The target is a protein phosphatase from Gammaproteobacteria, or possibly one domain of it: MEHPFDYLELNTGTLMFTPCPGTKDASLSDSIGQLKAAGAAAVITLMPTHELEQNDVAHIGVICEELGLEWYQLPIEDDCAPEQAFETAFADDKTAILALLQAGKKVAIHCKGGSGRTGLVAAILMTQLGYDKTEAQALVQQLRPKTLCHPVHQSYFATFKG

The starting design is an 85-residue minibinder: NPEEERFARFRRILRMMRQYHRAVNYSPRFQEFYRRLLVRIRALIRQMPPEQHPELAADLREVRESVRDHPELARMIERIIRELQ

The binder's first helix lies across a target strand (Glu70, Trp71, Tyr72), reaching from the helical Asp92 and Asp93 to a loop at Ala58 and His59. Its second helix meets the target helix carrying Val62, Glu65 and Glu66. All structures and all shifts in binding described here are predictions, not measurements. Each design is made from the best one so far, called the reference, and compared with it.

## Design 1: Q19L + R36Y

Binder Gln19 rests against target Thr49 and hydrogen-bonds to the Ala58 backbone, while binder Arg36 forms a salt bridge with target Glu65. When Q19L + R36Y is introduced, predicted binding declines sharply. The variant has no reliable placement on the target. Losing either polar interaction could be responsible.

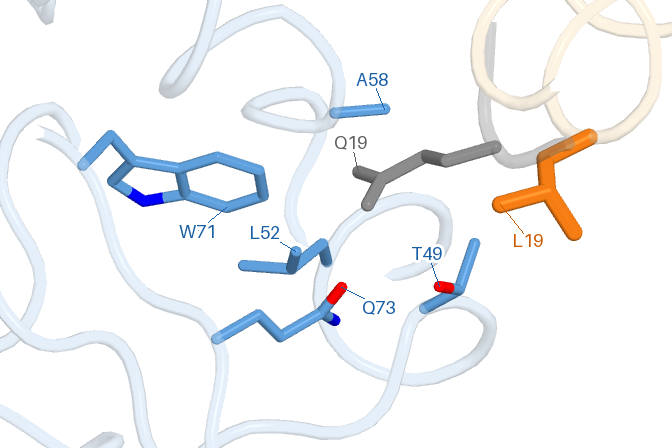
Q19L is shown near target Thr49, Ala58 and Trp71, with the old side chain gray, the new one orange and target residues blue. In every panel, a dashed line is a polar contact in that particular model; the text follows the consensus of the predictions, so the two can differ.

## Design 2: R12S + R40H

Binder Arg12 pairs with target Glu70, hydrogen-bonds to the Trp71 backbone and lies against Tyr72. Binder Arg40 pairs with target Glu65. The predicted outcome of R12S + R40H is a large loss of binding. No clear bound arrangement emerges, plausibly because two positive charges are withdrawn from an acidic surface.

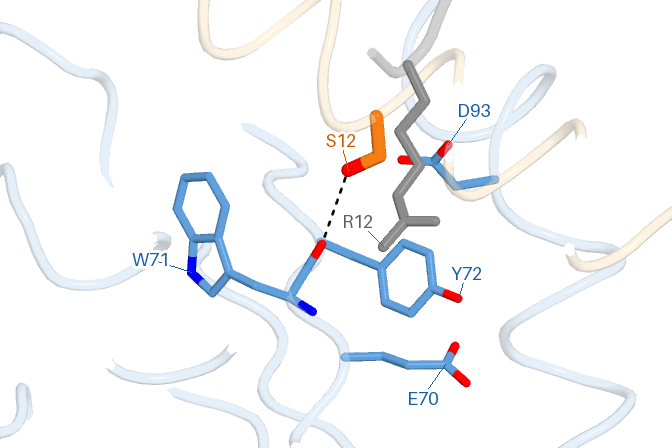
R12S is shown with target Glu70, Trp71, Tyr72 and Asp93.

## Design 3: R40Y

Here only binder Arg40, a partner of target Glu65, changes. The R40Y variant's modelled binding is far weaker than the reference's. Its contacts are uncertain, but a neutral ring cannot form a salt bridge, which suggests that charge matters here.

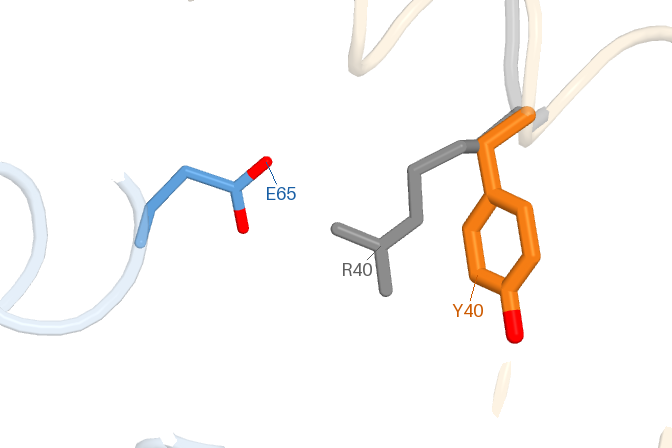
R40Y is overlaid on the earlier pose beside target Glu65.

## Design 4: Y20F + R36G

Binder Tyr20 hydrogen-bonds to the backbone of target Ala58, Gly61 and Val62 and touches His59 and Val62. Binder Arg36 pairs with target Glu65. With Y20F + R36G, computed binding falls steeply. The binder finds no dependable position. Phenylalanine lacks the bonding hydroxyl, and glycine both removes a charge and tends to loosen helices, so either may contribute.

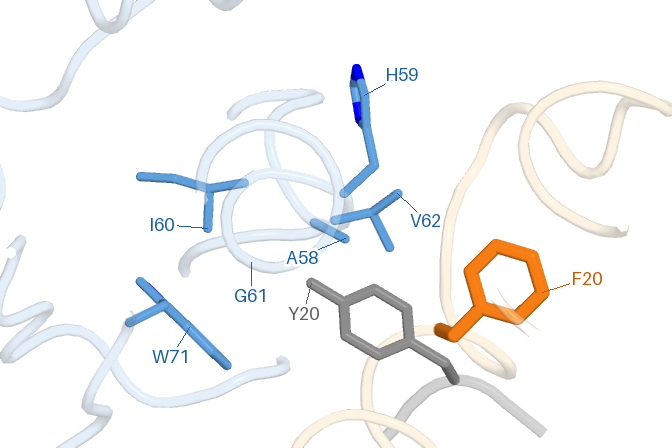
Y20F is shown with target Ala58 through Val62 and Trp71.

## Design 5: Y20K

Binder Tyr20, which grips the target backbone around Ala58 and Gly61, now changes alone. The expected outcome of Y20K is a large loss of binding. No trustworthy pose results. Flexible lysine probably cannot replace a ring that both covers the surface and holds a hydroxyl in place.

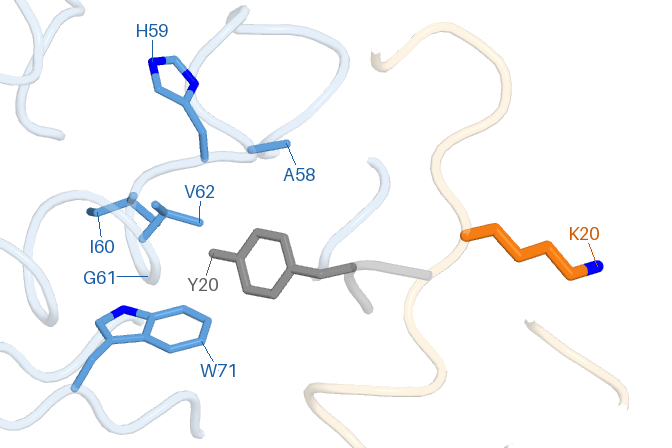
Y20K is overlaid on the earlier pose near target Ala58 through Val62.

## Design 6: R12A + F30S

Binder Arg12 engages the target strand from Glu70 to Tyr72, and binder Phe30 leans on target His59 and Val62. The R12A + F30S variant is predicted to bind far more weakly than the reference. Its placement is unresolved. Shrinking both side chains probably removes support from both helices, though their shares cannot be separated.

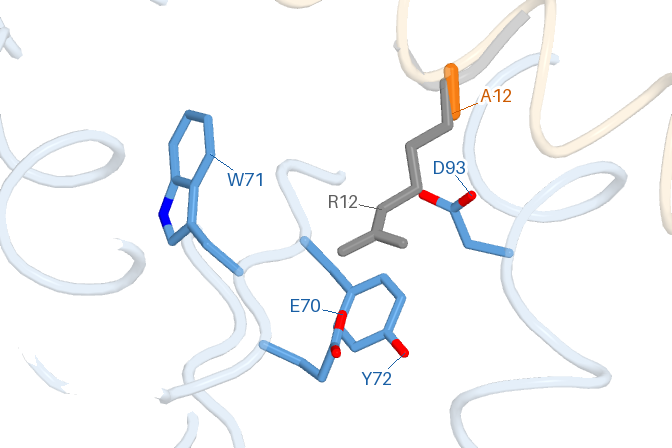
R12A is overlaid on the earlier pose with target Glu70, Trp71, Tyr72 and Asp93.

## Design 7: M16L + R29T

Binder Met16 sits against target Trp71, and binder Arg29 forms a salt bridge with target Glu66. When M16L + R29T is introduced, predicted binding declines. The new contacts cannot be read reliably; a poorer fit on the tryptophan and the missing charge are both possible causes. The starting design remains the reference.

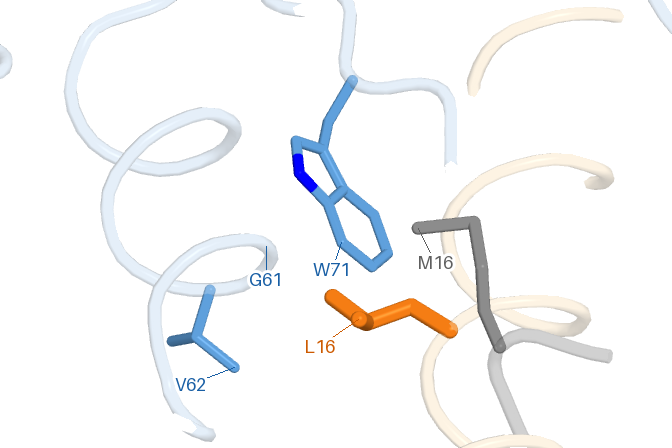
M16L is shown with target Gly61, Val62 and Trp71.

## Design 8: R40K

Binder Arg40, paired with target Glu65, becomes lysine. The predicted outcome of R40K is a gain in binding, and the change is carried forward. Lys40 keeps the salt bridge, supporting the idea that this position needs a positive charge. Binder Tyr20 gains contact with target Ala58, while binder Arg15 leaves target Ala89 and binder Arg36 loses its bridge to target Glu65. These shifts do not clearly explain lysine's advantage.

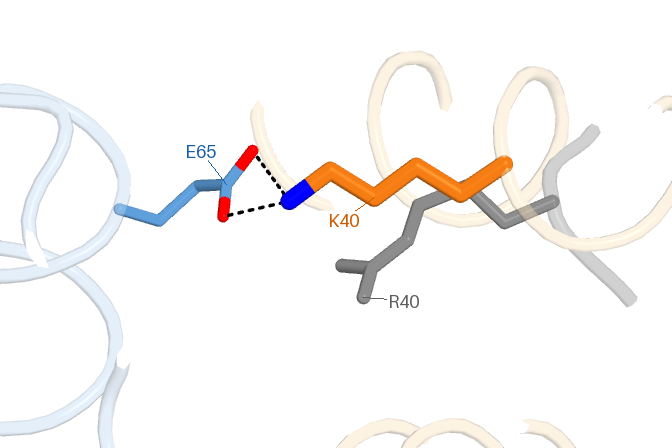
R40K is shown beside target Glu65.

## Design 9: R12H + F30V

In the new reference, binder Arg12 bridges target Glu70 and Asp93 while contacting Trp71 and Tyr72. Binder Phe30 touches target His59 and Val62. The R12H + F30V variant has far stronger modelled binding and becomes the reference.

His12 keeps the hydrogen bond to the target Trp71 backbone, fits against Tyr72 and Asp93, and hydrogen-bonds to Asp93. Val30 makes no lasting target contact. Binder Arg15 regains target Ala89, and binder Arg36 settles against target Glu65. Histidine may offer a compact polar fit that serine and alanine cannot, but neither change is tested alone.

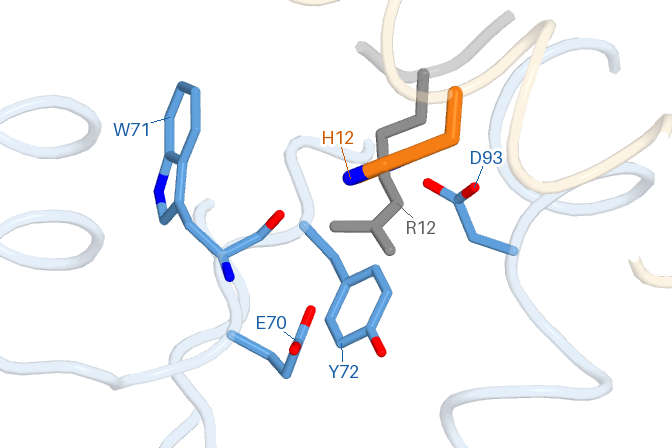
R12H is shown with target Glu70, Trp71, Tyr72 and Asp93.

## Design 10: R15W

Binder Arg15 lies against target Ala89 and Asp92 and forms salt bridges with Asp92 and Asp93. When R15W enters the reference, computed binding drops sharply. The binder adopts a different pose, with Trp15 touching target Thr49, Leu52 and Ala58 and hydrogen-bonding to Glu53. The arginine's hold on the aspartates probably anchors the original arrangement.

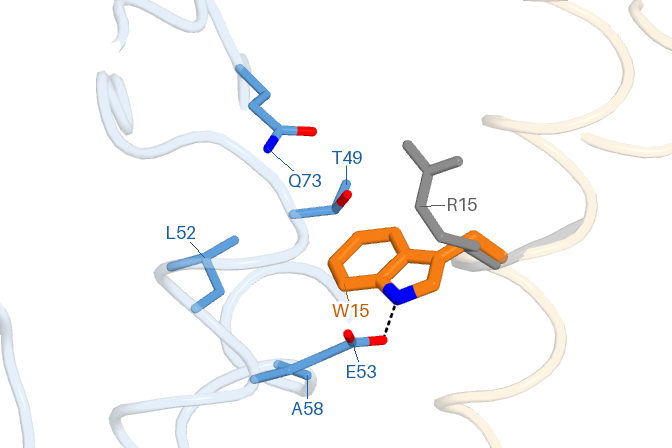
R15W is shown near target Thr49, Leu52, Glu53 and Ala58, with the old binder overlaid on the new pose.

## Design 11: M16L

Binder Met16, resting on target Trp71, now becomes leucine with no accompanying change. The predicted outcome of M16L is a loss of binding. Leu16 still touches Trp71, and binder Val24 even gains contact with target Ala58 and His59, so the contacts do not explain the loss. A branched side chain may fit the ring less well.

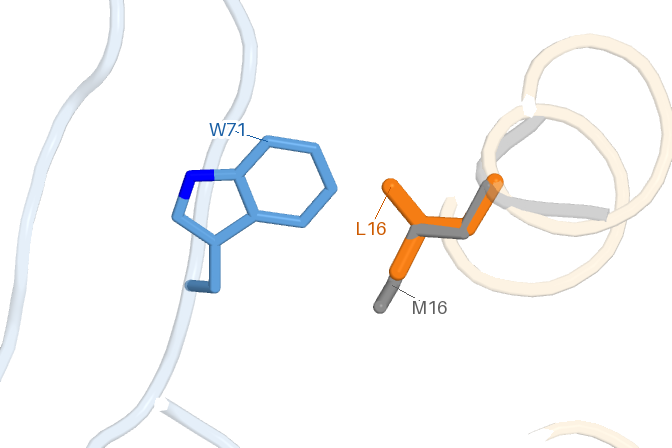
M16L is shown beside target Trp71.

## Design 12: M16N + F33Y

Binder Met16 touches target Trp71, and binder Phe33 covers target Val62 and Glu65. The M16N + F33Y variant is expected to bind more strongly than the reference, and both changes are kept. Asn16 stays against target Trp71 and adds a hydrogen bond to its backbone. Tyr33 retains the ring's contacts and also reaches target Gly61. Either addition could account for the gain.

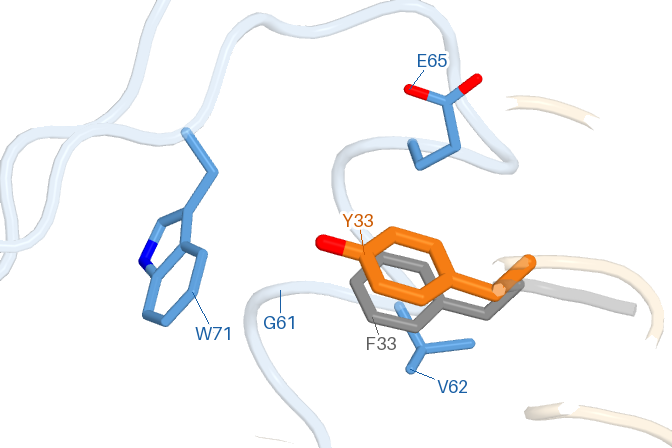
F33Y is shown with target Gly61, Val62, Glu65 and Trp71.

## Design 13: R36M

Binder Arg36 now lies against target Glu65 without a salt bridge. When R36M is introduced, predicted binding declines steeply. Met36 touches the same glutamate, so contact alone does not explain this. Arginine's charge may attract the acidic target helix even without a close pairing.

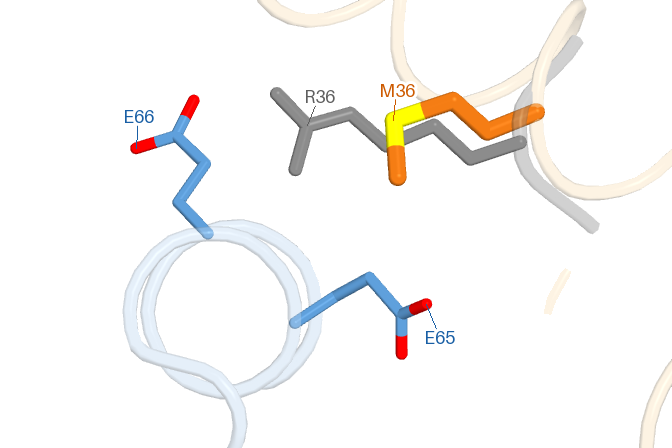
R36M is shown with target Glu65 and Glu66.

## Design 14: I13L

Binder Ile13 has no persistent contact with the target. The computed outcome of I13L is a gain in binding, and this design becomes the reference. Leu13 also stays off the target, but binder Leu37 now meets target Glu65. The effect is probably indirect, perhaps through the way the binder's helices fit together.

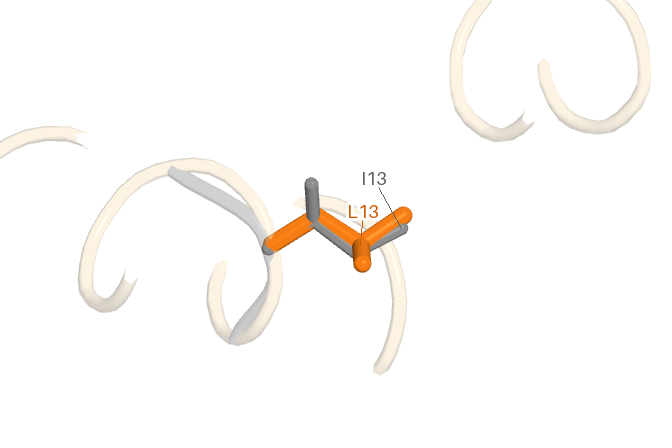
I13L is shown with no target residue close enough to draw.

## Design 15: R9N + R36N

In this reference, binder Arg9 forms a salt bridge with target Glu70, and binder Arg36 rests on target Glu65. The R9N + R36N variant's predicted binding is far weaker. Asn9 loses steady contact, Asn36 only grazes target Glu65, and binder Leu37 no longer meets it. Short, neutral side chains seem to lack the reach and charge these glutamates favor.

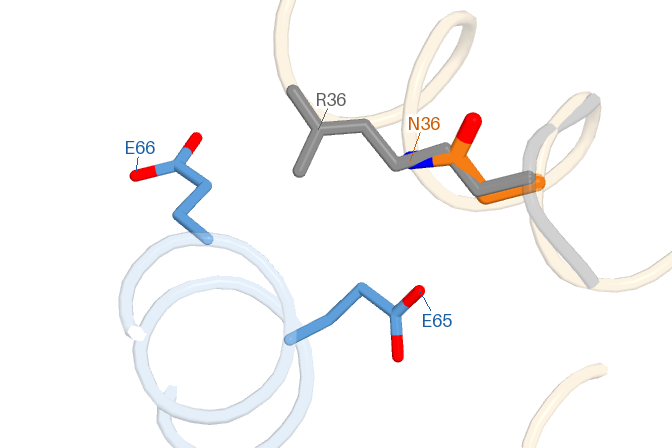
R36N is shown with target Glu65 and Glu66.

## Design 16: N16V

Binder Asn16 touches target Trp71 and hydrogen-bonds to its backbone. With N16V, modelled binding falls sharply. No convincing pose is found. Valine's side chain cannot make the hydrogen bond, and since leucine also does worse than methionine here, a branched nonpolar shape may be an additional problem.

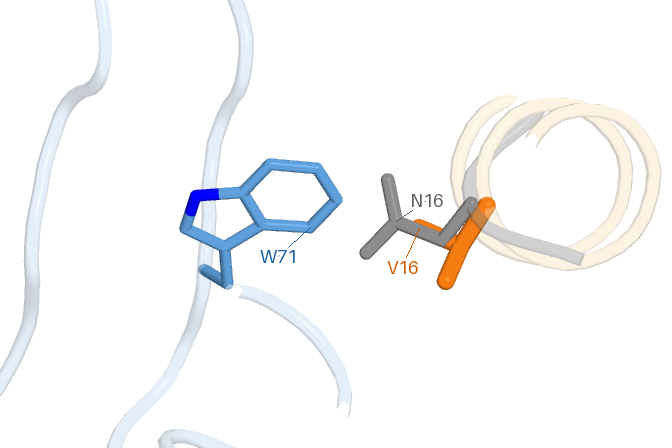
N16V is overlaid on the earlier pose beside target Trp71.

## Design 17: R9P + Y33E

Binder Arg9 pairs with target Glu70, and binder Tyr33 covers target Gly61, Val62 and Glu65. The predicted outcome of R9P + Y33E is a large loss of binding. The binder cannot be placed with confidence. Proline may disrupt the first helix as well as removing a salt bridge, while glutamate replaces a ring with a charge that target Glu65 probably repels.

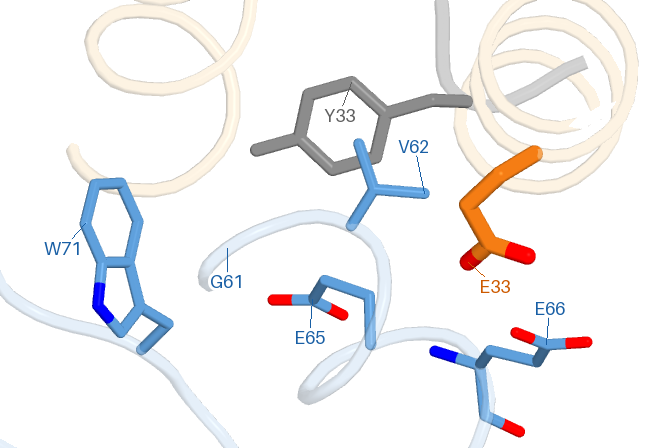
Y33E is shown with target Gly61, Val62, Glu65 and Glu66.

## The best design

Design 14 is the best overall, carrying R12H + I13L + M16N + F30V + F33Y + R40K. Its predicted binding is far stronger than the starting design's, and its interface is modelled with confidence.

Its sequence is: NPEEERFARFRHLLRNMRQYHRAVNYSPRVQEYYRRLLVKIRALIRQMPPEQHPELAADLREVRESVRDHPELARMIERIIRELQ

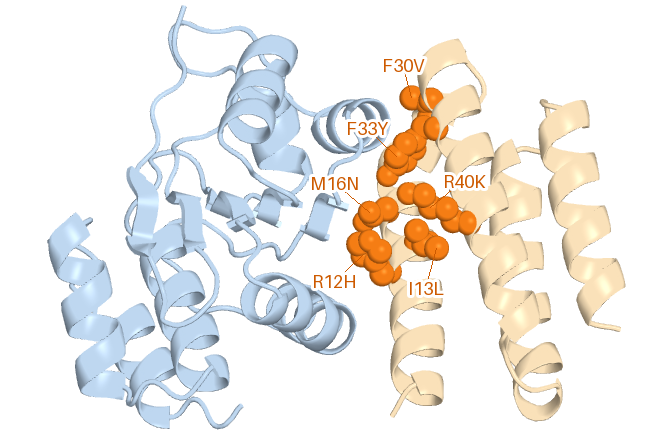
The whole final complex is shown with the target pale blue, the binder pale orange and side chains that differ from the start as orange spheres.

## What this target wants

The predictions favor long, positively charged side chains facing the target's acidic patches. The clearest cases are binder Arg15 at target Asp92 and Asp93, and binder Arg36 and Lys40 at target Glu65. Binder Arg9, Arg11, Arg22 and Arg29 add salt bridges to target Glu70, Asp92, Glu53 and Glu66 respectively, though none is tested alone.

Between these charges, the favored residues combine close fit with hydrogen bonding: binder His12 at target Tyr72 and Asp93, binder Asn16 at target Trp71, binder Gln19 at target Thr49 and Gln73, and binder Tyr20 along target Ala58 to Val62. Binder Tyr33 supplies an aromatic ring over target Gly61 and Val62. Support for His12, Asn16 and Tyr33 comes partly or wholly from paired changes. Off the interface, leucine is preferred to isoleucine at binder position 13, and position 30 needs no ring when His12 is present.

The predictions argue against neutral replacements at binder positions 15, 36 and 40, leucine or valine at 16, and giving up tyrosine at 20. On the weaker evidence of paired changes, they also disfavor very small residues at 12, proline at 9 and an acidic side chain at 33.